Nanobody design against PqqD

The target was PqqD from Alphaproteobacteria, a peptide chaperone in pyrroloquinoline quinone biosynthesis. The site lay across several of its strands and their adjoining loops, a surface of mixed hydrophobic and charged side chains.

Target sequence: MTPATVPHLPRGVRLHHDRVRGTMVLLAPERALMLDEVGAAILGRVDGAAEVGQIAESLAQEYDAPLAEVSADVAEFLSDLARERLVDLHG

Starting nanobody (VHH, 115 residues): QVQLQESGGGLVQAGGSLRLSCAVSGIEEPPDADYWYRQAPGKQRELVAIITEGDGTAYADSAKGRFTISRDNTKNTVYLQMDNLKPEDTAVYYCNADDDIGEYWGQGTQVTVSS

This is the structural model for those sequences.
Amino acid sequence: MTPATVPHLPRGVRLHHDRVRGTMVLLAPERALMLDEVGAAILGRVDGAAEVGQIAESLAQEYDAPLAEVSADVAEFLSDLARERLVDLHG
Amino acid sequence: QVQLQESGGGLVQAGGSLRLSCAVSGIEEPPDADYWYRQAPGKQRELVAIITEGDGTAYADSAKGRFTISRDNTKNTVYLQMDNLKPEDTAVYYCNADDDIGEYWGQGTQVTVSS
Repeated sequence: MTPATVPHLPRGVRLHHDRVRGTMVLLAPERALMLDEVGAAILGRVDGAAEVGQIAESLAQEYDAPLAEVSADVAEFLSDLARERLVDLHG
Repeated sequence: QVQLQESGGGLVQAGGSLRLSCAVSGIEEPPDADYWYRQAPGKQRELVAIITEGDGTAYADSAKGRFTISRDNTKNTVYLQMDNLKPEDTAVYYCNADDDIGEYWGQGTQVTVSS
């Protein structure tokens, strides 16, 4: 994947936001994944329009973190989910 | 129109087991997922277990290996089997169902685990 890649959630996959604790869950018909803070922050920015590079830049700025480290973490996280068909990568 | 009613709570000694039930009524199609949450005194409500429409499950770390969520669609009931209970499991347990239209909660059932 490249910084220009656009991630999106496939049909049947959605985020569930627990309004009480702020816990996020990635739901699919036969799978659920409870997200940690980093996973929730990444997937919260996945809207089918934002590019991977834009997501990483936004996170690096918000958390005051090195862009290179954030970019690697975002790419690894989204690649793992794509292998499990929980995210589609376009571009 | 959708109603959830928890039952099966009570007082149990550490190491014991309980099975909670959540009876669901007023629903025509299964929700995308059913959840069990709990709230201990002085703490925020936390997610414990999830079962999806296709029987995928997930558990909080505190519940893994001890709790099992299941569903019987013929009875419109969701269960939480809790084994090897510890005093820190003491809480009010809530079932919750979520779909595209709305979010539904039960009134809760008290679980108290004595040491």

All structures and binding effects described here were computed, and none was measured. Numbering is sequential along each chain and follows no antibody scheme. Each round changed the baseline, meaning the best nanobody so far.

Round 1 made Asp32Asn in CDR1, with Asp98Ser and Asp99Gly in CDR3. Asp32 and Asp98 had formed salt bridges with target Arg14, which Asp99 only grazed, and Asp98 had also hydrogen-bonded to target His16. The predicted outcome for target engagement was essentially no change, and the baseline stayed. Asn32 hydrogen-bonded to Arg14, Ser98 brushed His16 and Gly99 made no lasting contact. The salt bridges seemed dispensable here, perhaps because the new hydrogen bond compensated.

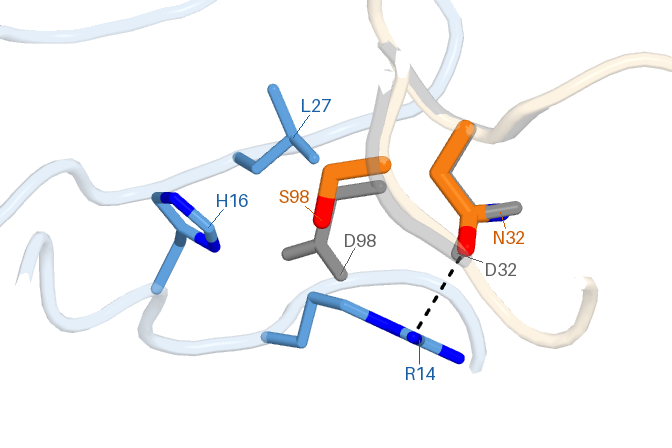
Asp32Asn and Asp98Ser beside target Arg14, His16 and Leu27, with old side chains gray, new ones orange and target residues blue. Throughout, dashed lines are the polar contacts of just the one model drawn; the description keeps to bonds found in a majority of the models.

Round 2 made Gly54Asn, Asp55Gly and Gly56Val in CDR2. Gly54 had shared a backbone hydrogen bond with target Pro29, while the other two lightly touched the target's Pro29 to Arg31 stretch. As far as predicted binding went, the set was strongly detrimental and was dropped. The nanobody could no longer be placed reliably. Glycine permits unusual backbone angles, so redistributing it may have altered the turn.

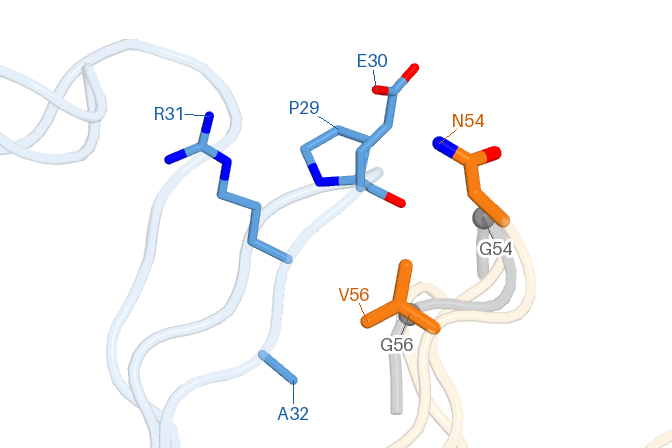
Gly54Asn and Gly56Val beside target Pro29, Glu30, Arg31 and Ala32.

Round 3 made Tyr35Ser in CDR1, with Thr52Leu and Ala58Phe in CDR2. Tyr35 had rested on target His16 and the other two on target Ala32, with Thr52 also hydrogen-bonding to the backbone of target Pro29. Once these were introduced, the nanobody became a far weaker predicted binder, and they were discarded. No dependable complex emerged. Leucine cannot make threonine's side-chain hydrogen bond and serine covers much less surface than tyrosine, so either loss could have mattered.

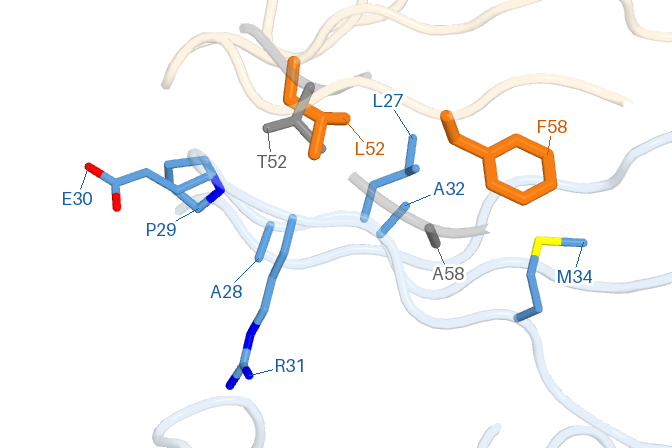
Thr52Leu and Ala58Phe beside target Pro29, Ala32 and Met34.

Round 4 made Thr57Val and Tyr59Arg in CDR2, with Asp99Gly. The old residues had only skimmed target Ala32, Met34 and Arg14, respectively. The computed binding outlook was likely negative, so the starting design remained the baseline. Val57 and Arg59 kept the same faint contacts and Gly99 lost its own, which did little to explain the decline.

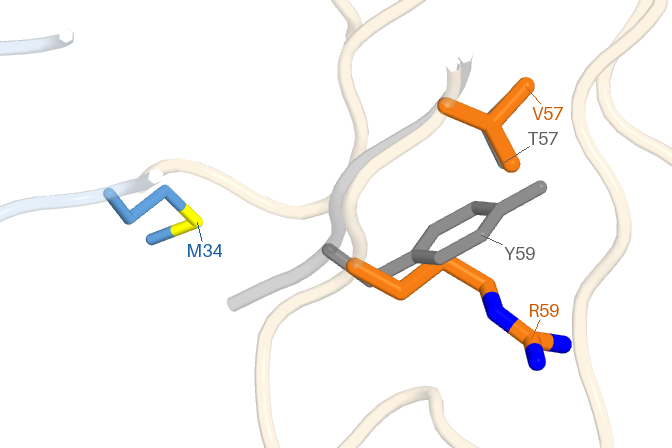
Thr57Val and Tyr59Arg beside target Met34.

Round 5 made Tyr35Phe, with Glu53Ile and Gly54Lys in CDR2. Tyr35 had lain against target His16 and Glu53 against target Pro29, whose backbone bonded to Gly54. Predicted affinity went up, and this variant became the baseline. Phe35 and Ile53 kept those contacts, while Lys54 retained the backbone bond and added packing against target Pro29 and Glu30. Isoleucine plausibly suited the nonpolar proline ring, and a more positive loop may have suited Glu30, though no single change could be credited.

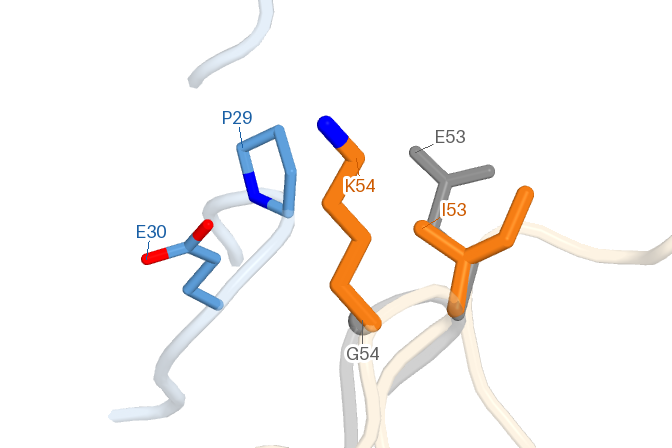
Gly54Lys and Glu53Ile beside target Pro29 and Glu30.

Round 6 made Pro31Ile in CDR1, with Ala58Asp and Asp98Glu. Pro31 had lacked a consistent partner, Ala58 had touched target Ala32, and Asp98 had bonded to target His16. The modelled outcome for engagement was about even, and nothing was carried forward. Ile31 stayed off the target, Asp58 added packing and a backbone hydrogen bond at target Met34, and Glu98 kept His16 while bridging to target Arg14. The cost of stripping water from charged groups may have offset these gains.

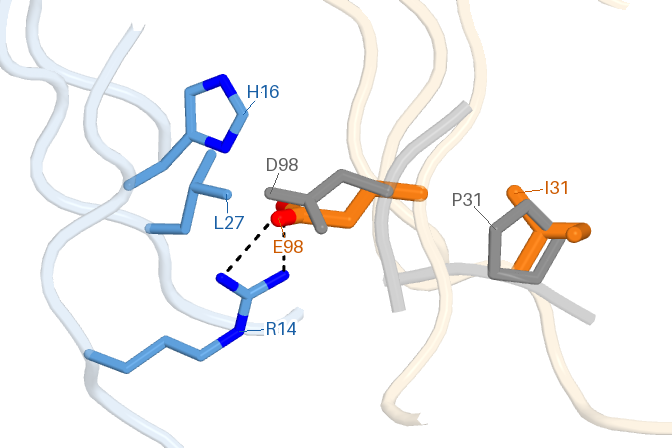
Asp98Glu and Pro31Ile with target Arg14, His16 and Leu27.

Round 7 made Asp32Gln, Thr52Asn, Lys54Leu and, in CDR3, Asn96Gly. Asp32 had paired with target Arg14, Thr52 and Lys54 had held the backbone of target Pro29, and Asn96 had made no regular contact. For binding, the combination was predicted to be severely detrimental, and it was set aside. Its placement on the target was uncertain. Asparagine can donate hydrogen bonds but may have lacked threonine's geometry, although the other changes were also suspects.

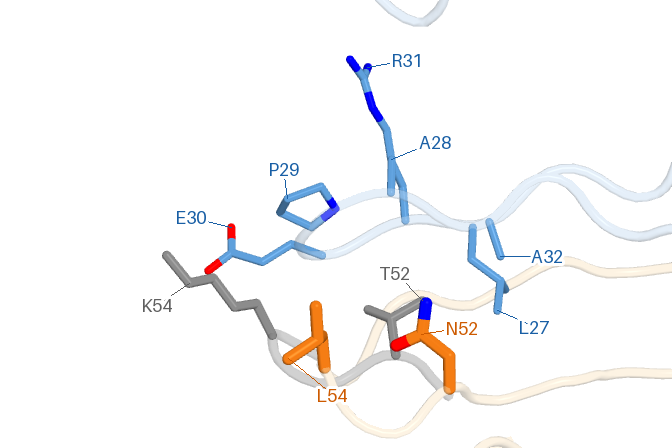
Thr52Asn and Lys54Leu beside target Leu27 through Ala32.

Round 8 made Lys54Phe, Gly56Ala, Ala58Asp and Asp98Glu. On the target, Lys54 had covered Pro29 and Glu30, Gly56 had grazed Glu30 and Arg31, Ala58 had met Ala32, and Asp98 had bonded to His16. With these in place, the nanobody became a weaker predicted binder, and the baseline held. Phe54 kept lysine's contacts, Ala56 pressed against Glu30 and Arg31, and binder Thr52 lost its contact with Arg31. Asp58 and Glu98 behaved as in the neutral round 6, which pointed toward position 54 or 56, possibly the loss of positive charge near Glu30.

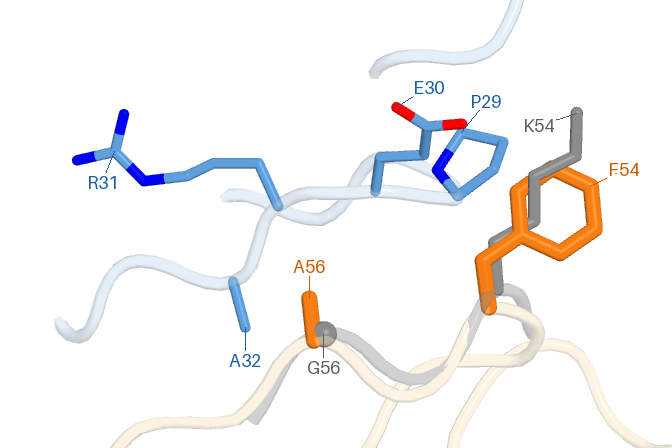
Lys54Phe and Gly56Ala beside target Pro29 through Ala32.

Round 9 made Phe35Ala, Ile53Phe and Gly56Leu. Phe35 had leaned on target His16 and Ile53 on target Pro29, with Gly56 just reaching target Glu30 and Arg31. The modelled binding outlook was strongly negative, and the variant was dropped. No trustworthy bound arrangement was found. Alanine may have left a gap beside His16, as serine may have done in round 3.

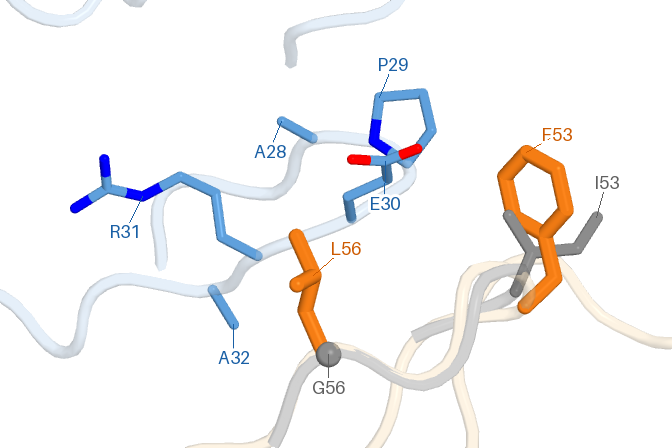
Gly56Leu and Ile53Phe, overlaid on the baseline pose, beside target Ala28 through Ala32.

Round 10 made Asp32Val, Asp55Ser, Ala58Phe and Asp98Phe. Asp32 and Asp98 had made polar bonds to target Arg14 and His16, Asp55 had brushed target Pro29, and Ala58 had sat on target Ala32. Predicted affinity went down, leaving the baseline in place. Val32 still touched Arg14, Ser55 stayed peripheral, Phe58 shifted to target Met34, and Phe98 lay on target His16 and Leu27. Binder Gln44 lost target Arg21, and binder Ile50 lost Met34. Hydrophobic contact was probably a poor substitute for polar partners at Arg14 and His16.

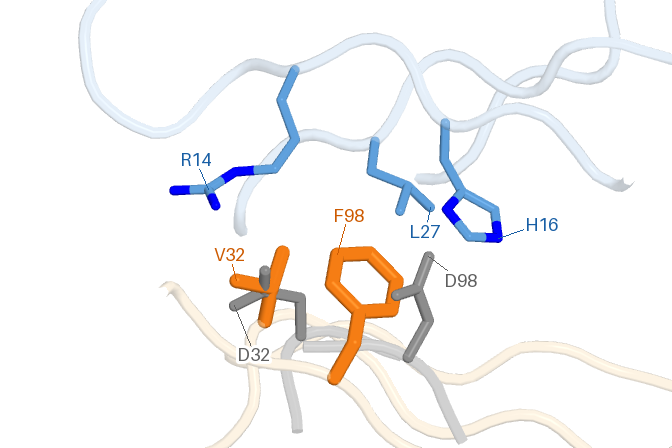
Asp98Phe and Asp32Val beside target Arg14, His16 and Leu27.

Round 11 made Asp32Gln and Ala33Ile in CDR1, with Ile50Trp in CDR2. Asp32 had bridged to target Arg14, Ala33 had touched target Leu27, and Ile50 had nestled among target Val25, Ala32 and Met34. The predicted outcome for engagement was a large loss, and none was kept. There was no reliable complex to inspect, but larger side chains at 33 and 50 may have crowded the target's strands.

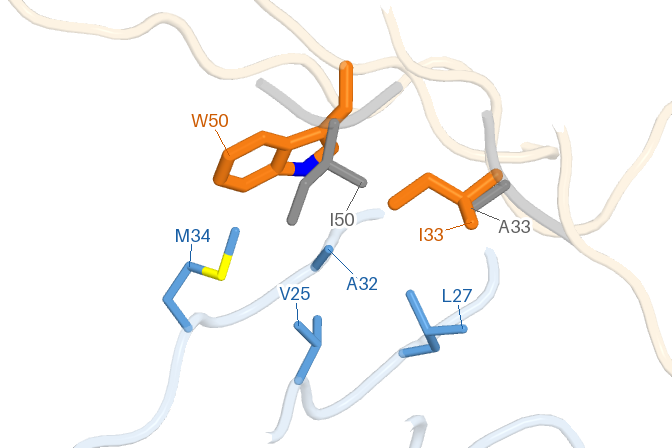
Ile50Trp and Ala33Ile beside target Val25, Leu27, Ala32 and Met34.

Round 12 made Ile50Val, Gly56Tyr and Asp99Ser. Ile50 had contacted target Val25, Ala32 and Met34, Gly56 had skimmed target Glu30 and Arg31, and Asp99 had grazed target Arg14. As far as computed binding went, the set was roughly neutral and was not adopted. Val50 kept only Ala32, Tyr56 spread over target Glu30 to Ala32, and Ser99 stayed marginal. Elsewhere, binder Phe35 gained target Val25 and Leu27 and binder Arg45 bridged to target Asp18, while binder Asp32 and Thr52 lost some packing. Gains and losses apparently balanced, and the fit of tyrosine argued against a simple size limit at 56.

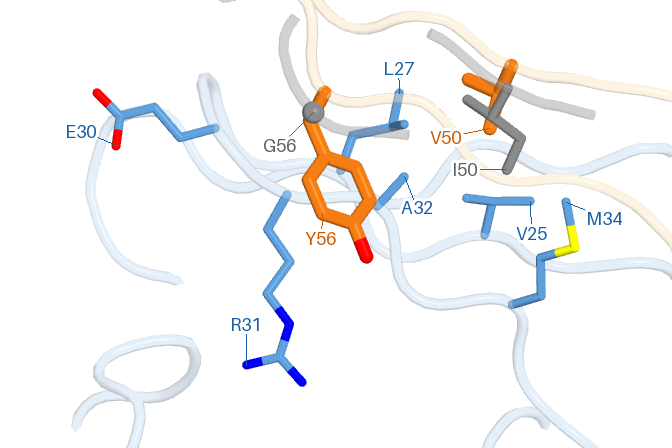
Ile50Val and Gly56Tyr beside target Val25, Glu30, Arg31, Ala32 and Met34.

Round 13 made Thr52Lys, Asp55Ile and Asp98Asn. Thr52 had bonded to the backbone of target Pro29, Asp55 had lightly touched that proline, and Asp98 had bonded to target His16. Once these were introduced, the nanobody was expected to bind far more weakly, and the baseline stood. Its position on the target was unresolved. A long, charged lysine may have fitted poorly where threonine's short hydroxyl group had met the backbone.

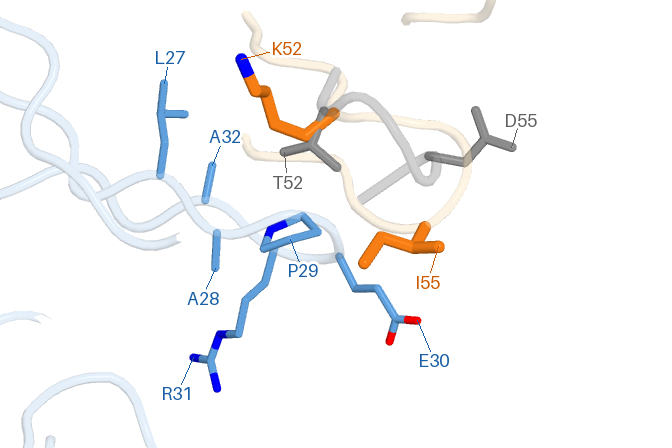
Thr52Lys and Asp55Ile, overlaid on the baseline pose, beside target Leu27 through Ala32.

Round 14 made Phe35Glu, Ile50Pro, Asp55Gly and Tyr59Lys. Phe35 had covered target His16, and Ile50 the hydrophobic patch around target Ala32. Asp55 and Tyr59 had made glancing contact with target Pro29 and Met34. The predicted binding outlook was very poor, and the set was discarded. No convincing complex formed in the model. Burying a charge at 35 or distorting the backbone with proline at 50 could each have contributed.

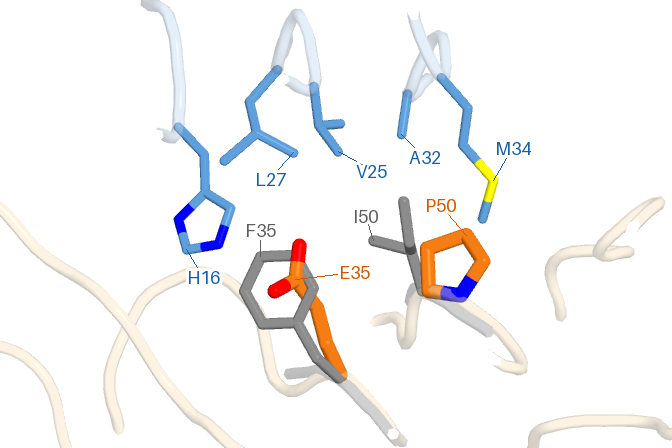
Ile50Pro and Phe35Glu, overlaid on the baseline pose, beside target His16, Val25, Leu27, Ala32 and Met34.

Round 15 made Thr52Asp, Tyr59Leu and, in CDR3, Glu103Ser. Thr52 had bonded to target Pro29 and rested on target Arg31 and Ala32, while Tyr59 and Glu103 had just reached target Met34 and Arg19. Predicted affinity went down sharply, and the baseline was retained. The binding geometry was left in doubt. A charged aspartate cannot donate a hydrogen bond to a backbone carbonyl, which made position 52 a plausible cause.

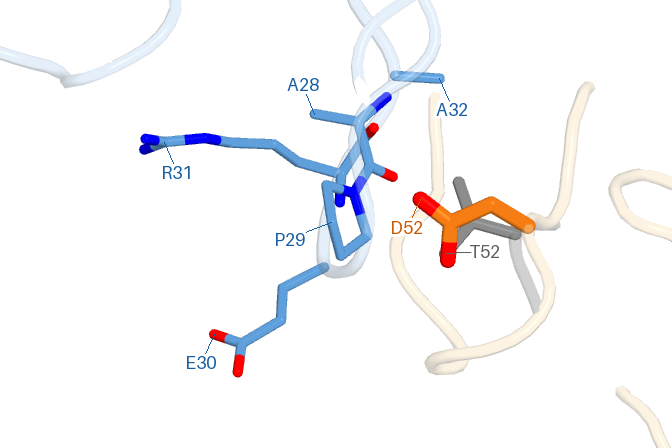
Thr52Asp beside target Ala28 through Ala32.

Round 16 made Ala58Asp, with Asp100Gly and Glu103Asp in CDR3. Ala58 had touched target Ala32, and Asp100 and Glu103 had brushed target Arg14 and Arg19. The predicted outcome for engagement was an improvement, and all three entered the baseline. Asp58 kept Ala32, lay against target Met34 and hydrogen-bonded to its backbone, while the CDR3 contacts remained faint. That bond may have helped, but it had also appeared in rounds 6 and 8 without a net gain, so the accompanying changes probably mattered.

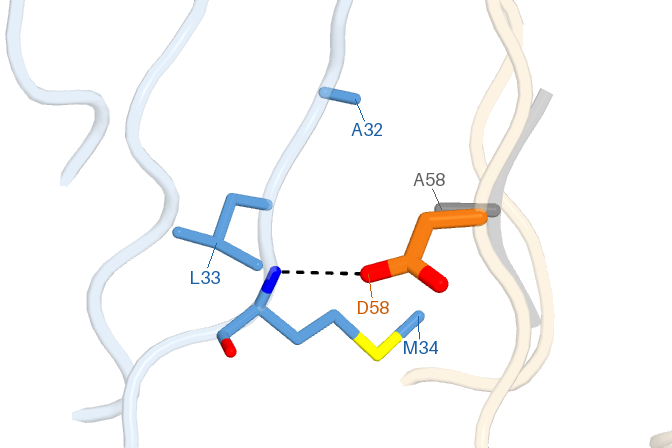
Ala58Asp beside target Ala32, Leu33 and Met34.

Round 17 made Phe35Leu, Ile50Val, Ile53Tyr and Lys54Arg. On the target, Phe35 had met His16, Ile50 had met Val25, Ala32 and Met34, and Ile53 and Lys54 had covered Pro29, with the lysine also reaching Glu30. As far as predicted binding went, the set was beneficial and became the baseline. Leu35 and Tyr53 kept their partners, Val50 retained only Ala32, and Arg54 added a salt bridge to Glu30. In the binder's framework, Tyr37 gained a hydrogen bond to His16 and Arg45 a salt bridge to target Asp18. Arginine likely suited Glu30, and the smaller residues at 35 and 50 may have let the framework settle closer.

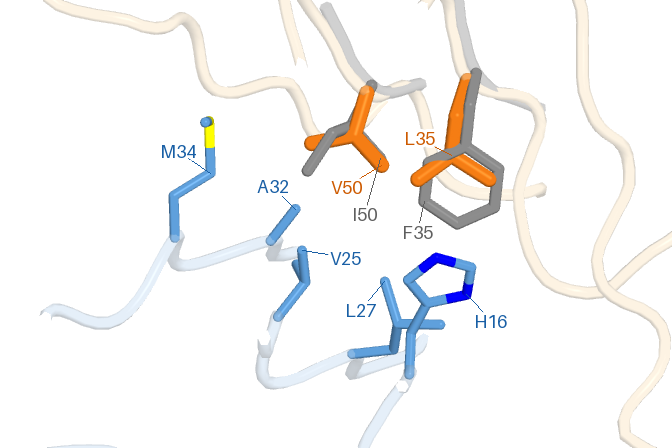
Ile50Val and Phe35Leu beside target His16, Val25, Leu27, Ala32 and Met34.

The round 17 design was the best overall, with a confidently modelled interface and far better predicted binding than the start. It carried Tyr35Leu, Ile50Val, Glu53Tyr, Gly54Arg, Ala58Asp, Asp100Gly and Glu103Asp.

Final sequence: QVQLQESGGGLVQAGGSLRLSCAVSGIEEPPDADLWYRQAPGKQRELVAVITYRDGTDYADSAKGRFTISRDNTKNTVYLQMDNLKPEDTAVYYCNADDGIGDYWGQGTQVTVSS

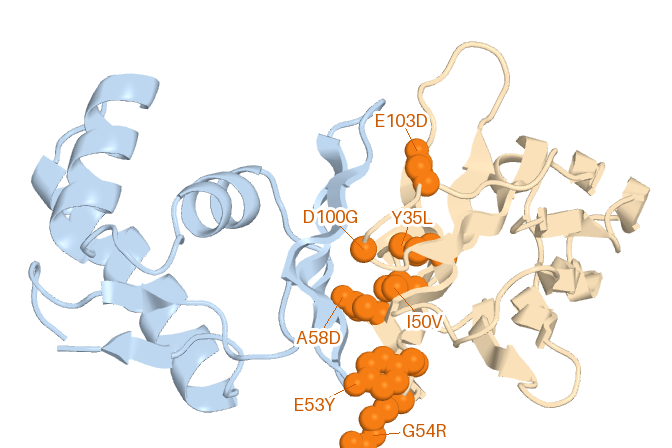
The final complex, with the target pale blue, the binder pale orange and side chains that differ from the start as orange spheres.

Because changes always came in groups, the preferences at single positions remained inferences. The predictions favored a CDR2 that held the backbone of target Pro29 through Thr52 and the main chain of residue 54. Around that anchor they favored isoleucine or tyrosine at 53 against the proline, a long positive side chain at 54 facing target Glu30, and aspartate at 58 near the backbone of target Met34. Over the strands they favored alanine at binder position 33, leucine or an aromatic ring at 35, and valine or isoleucine at 50. Polar partners completed the interface: binder Asp32, Asp98 and Tyr37 for target Arg14 and His16, binder Arg45 for target Asp18, and binder Asp103 for target Arg19.

The predictions argued against replacing binder Thr52, since every variant that did so fared far worse. They also disfavored sets containing a tiny or charged residue at 35, tryptophan or proline at 50, or hydrophobic residues at both 32 and 98. Every set that altered binder Asp55 or Tyr59 lost ground as well, although their faint contacts did not show why.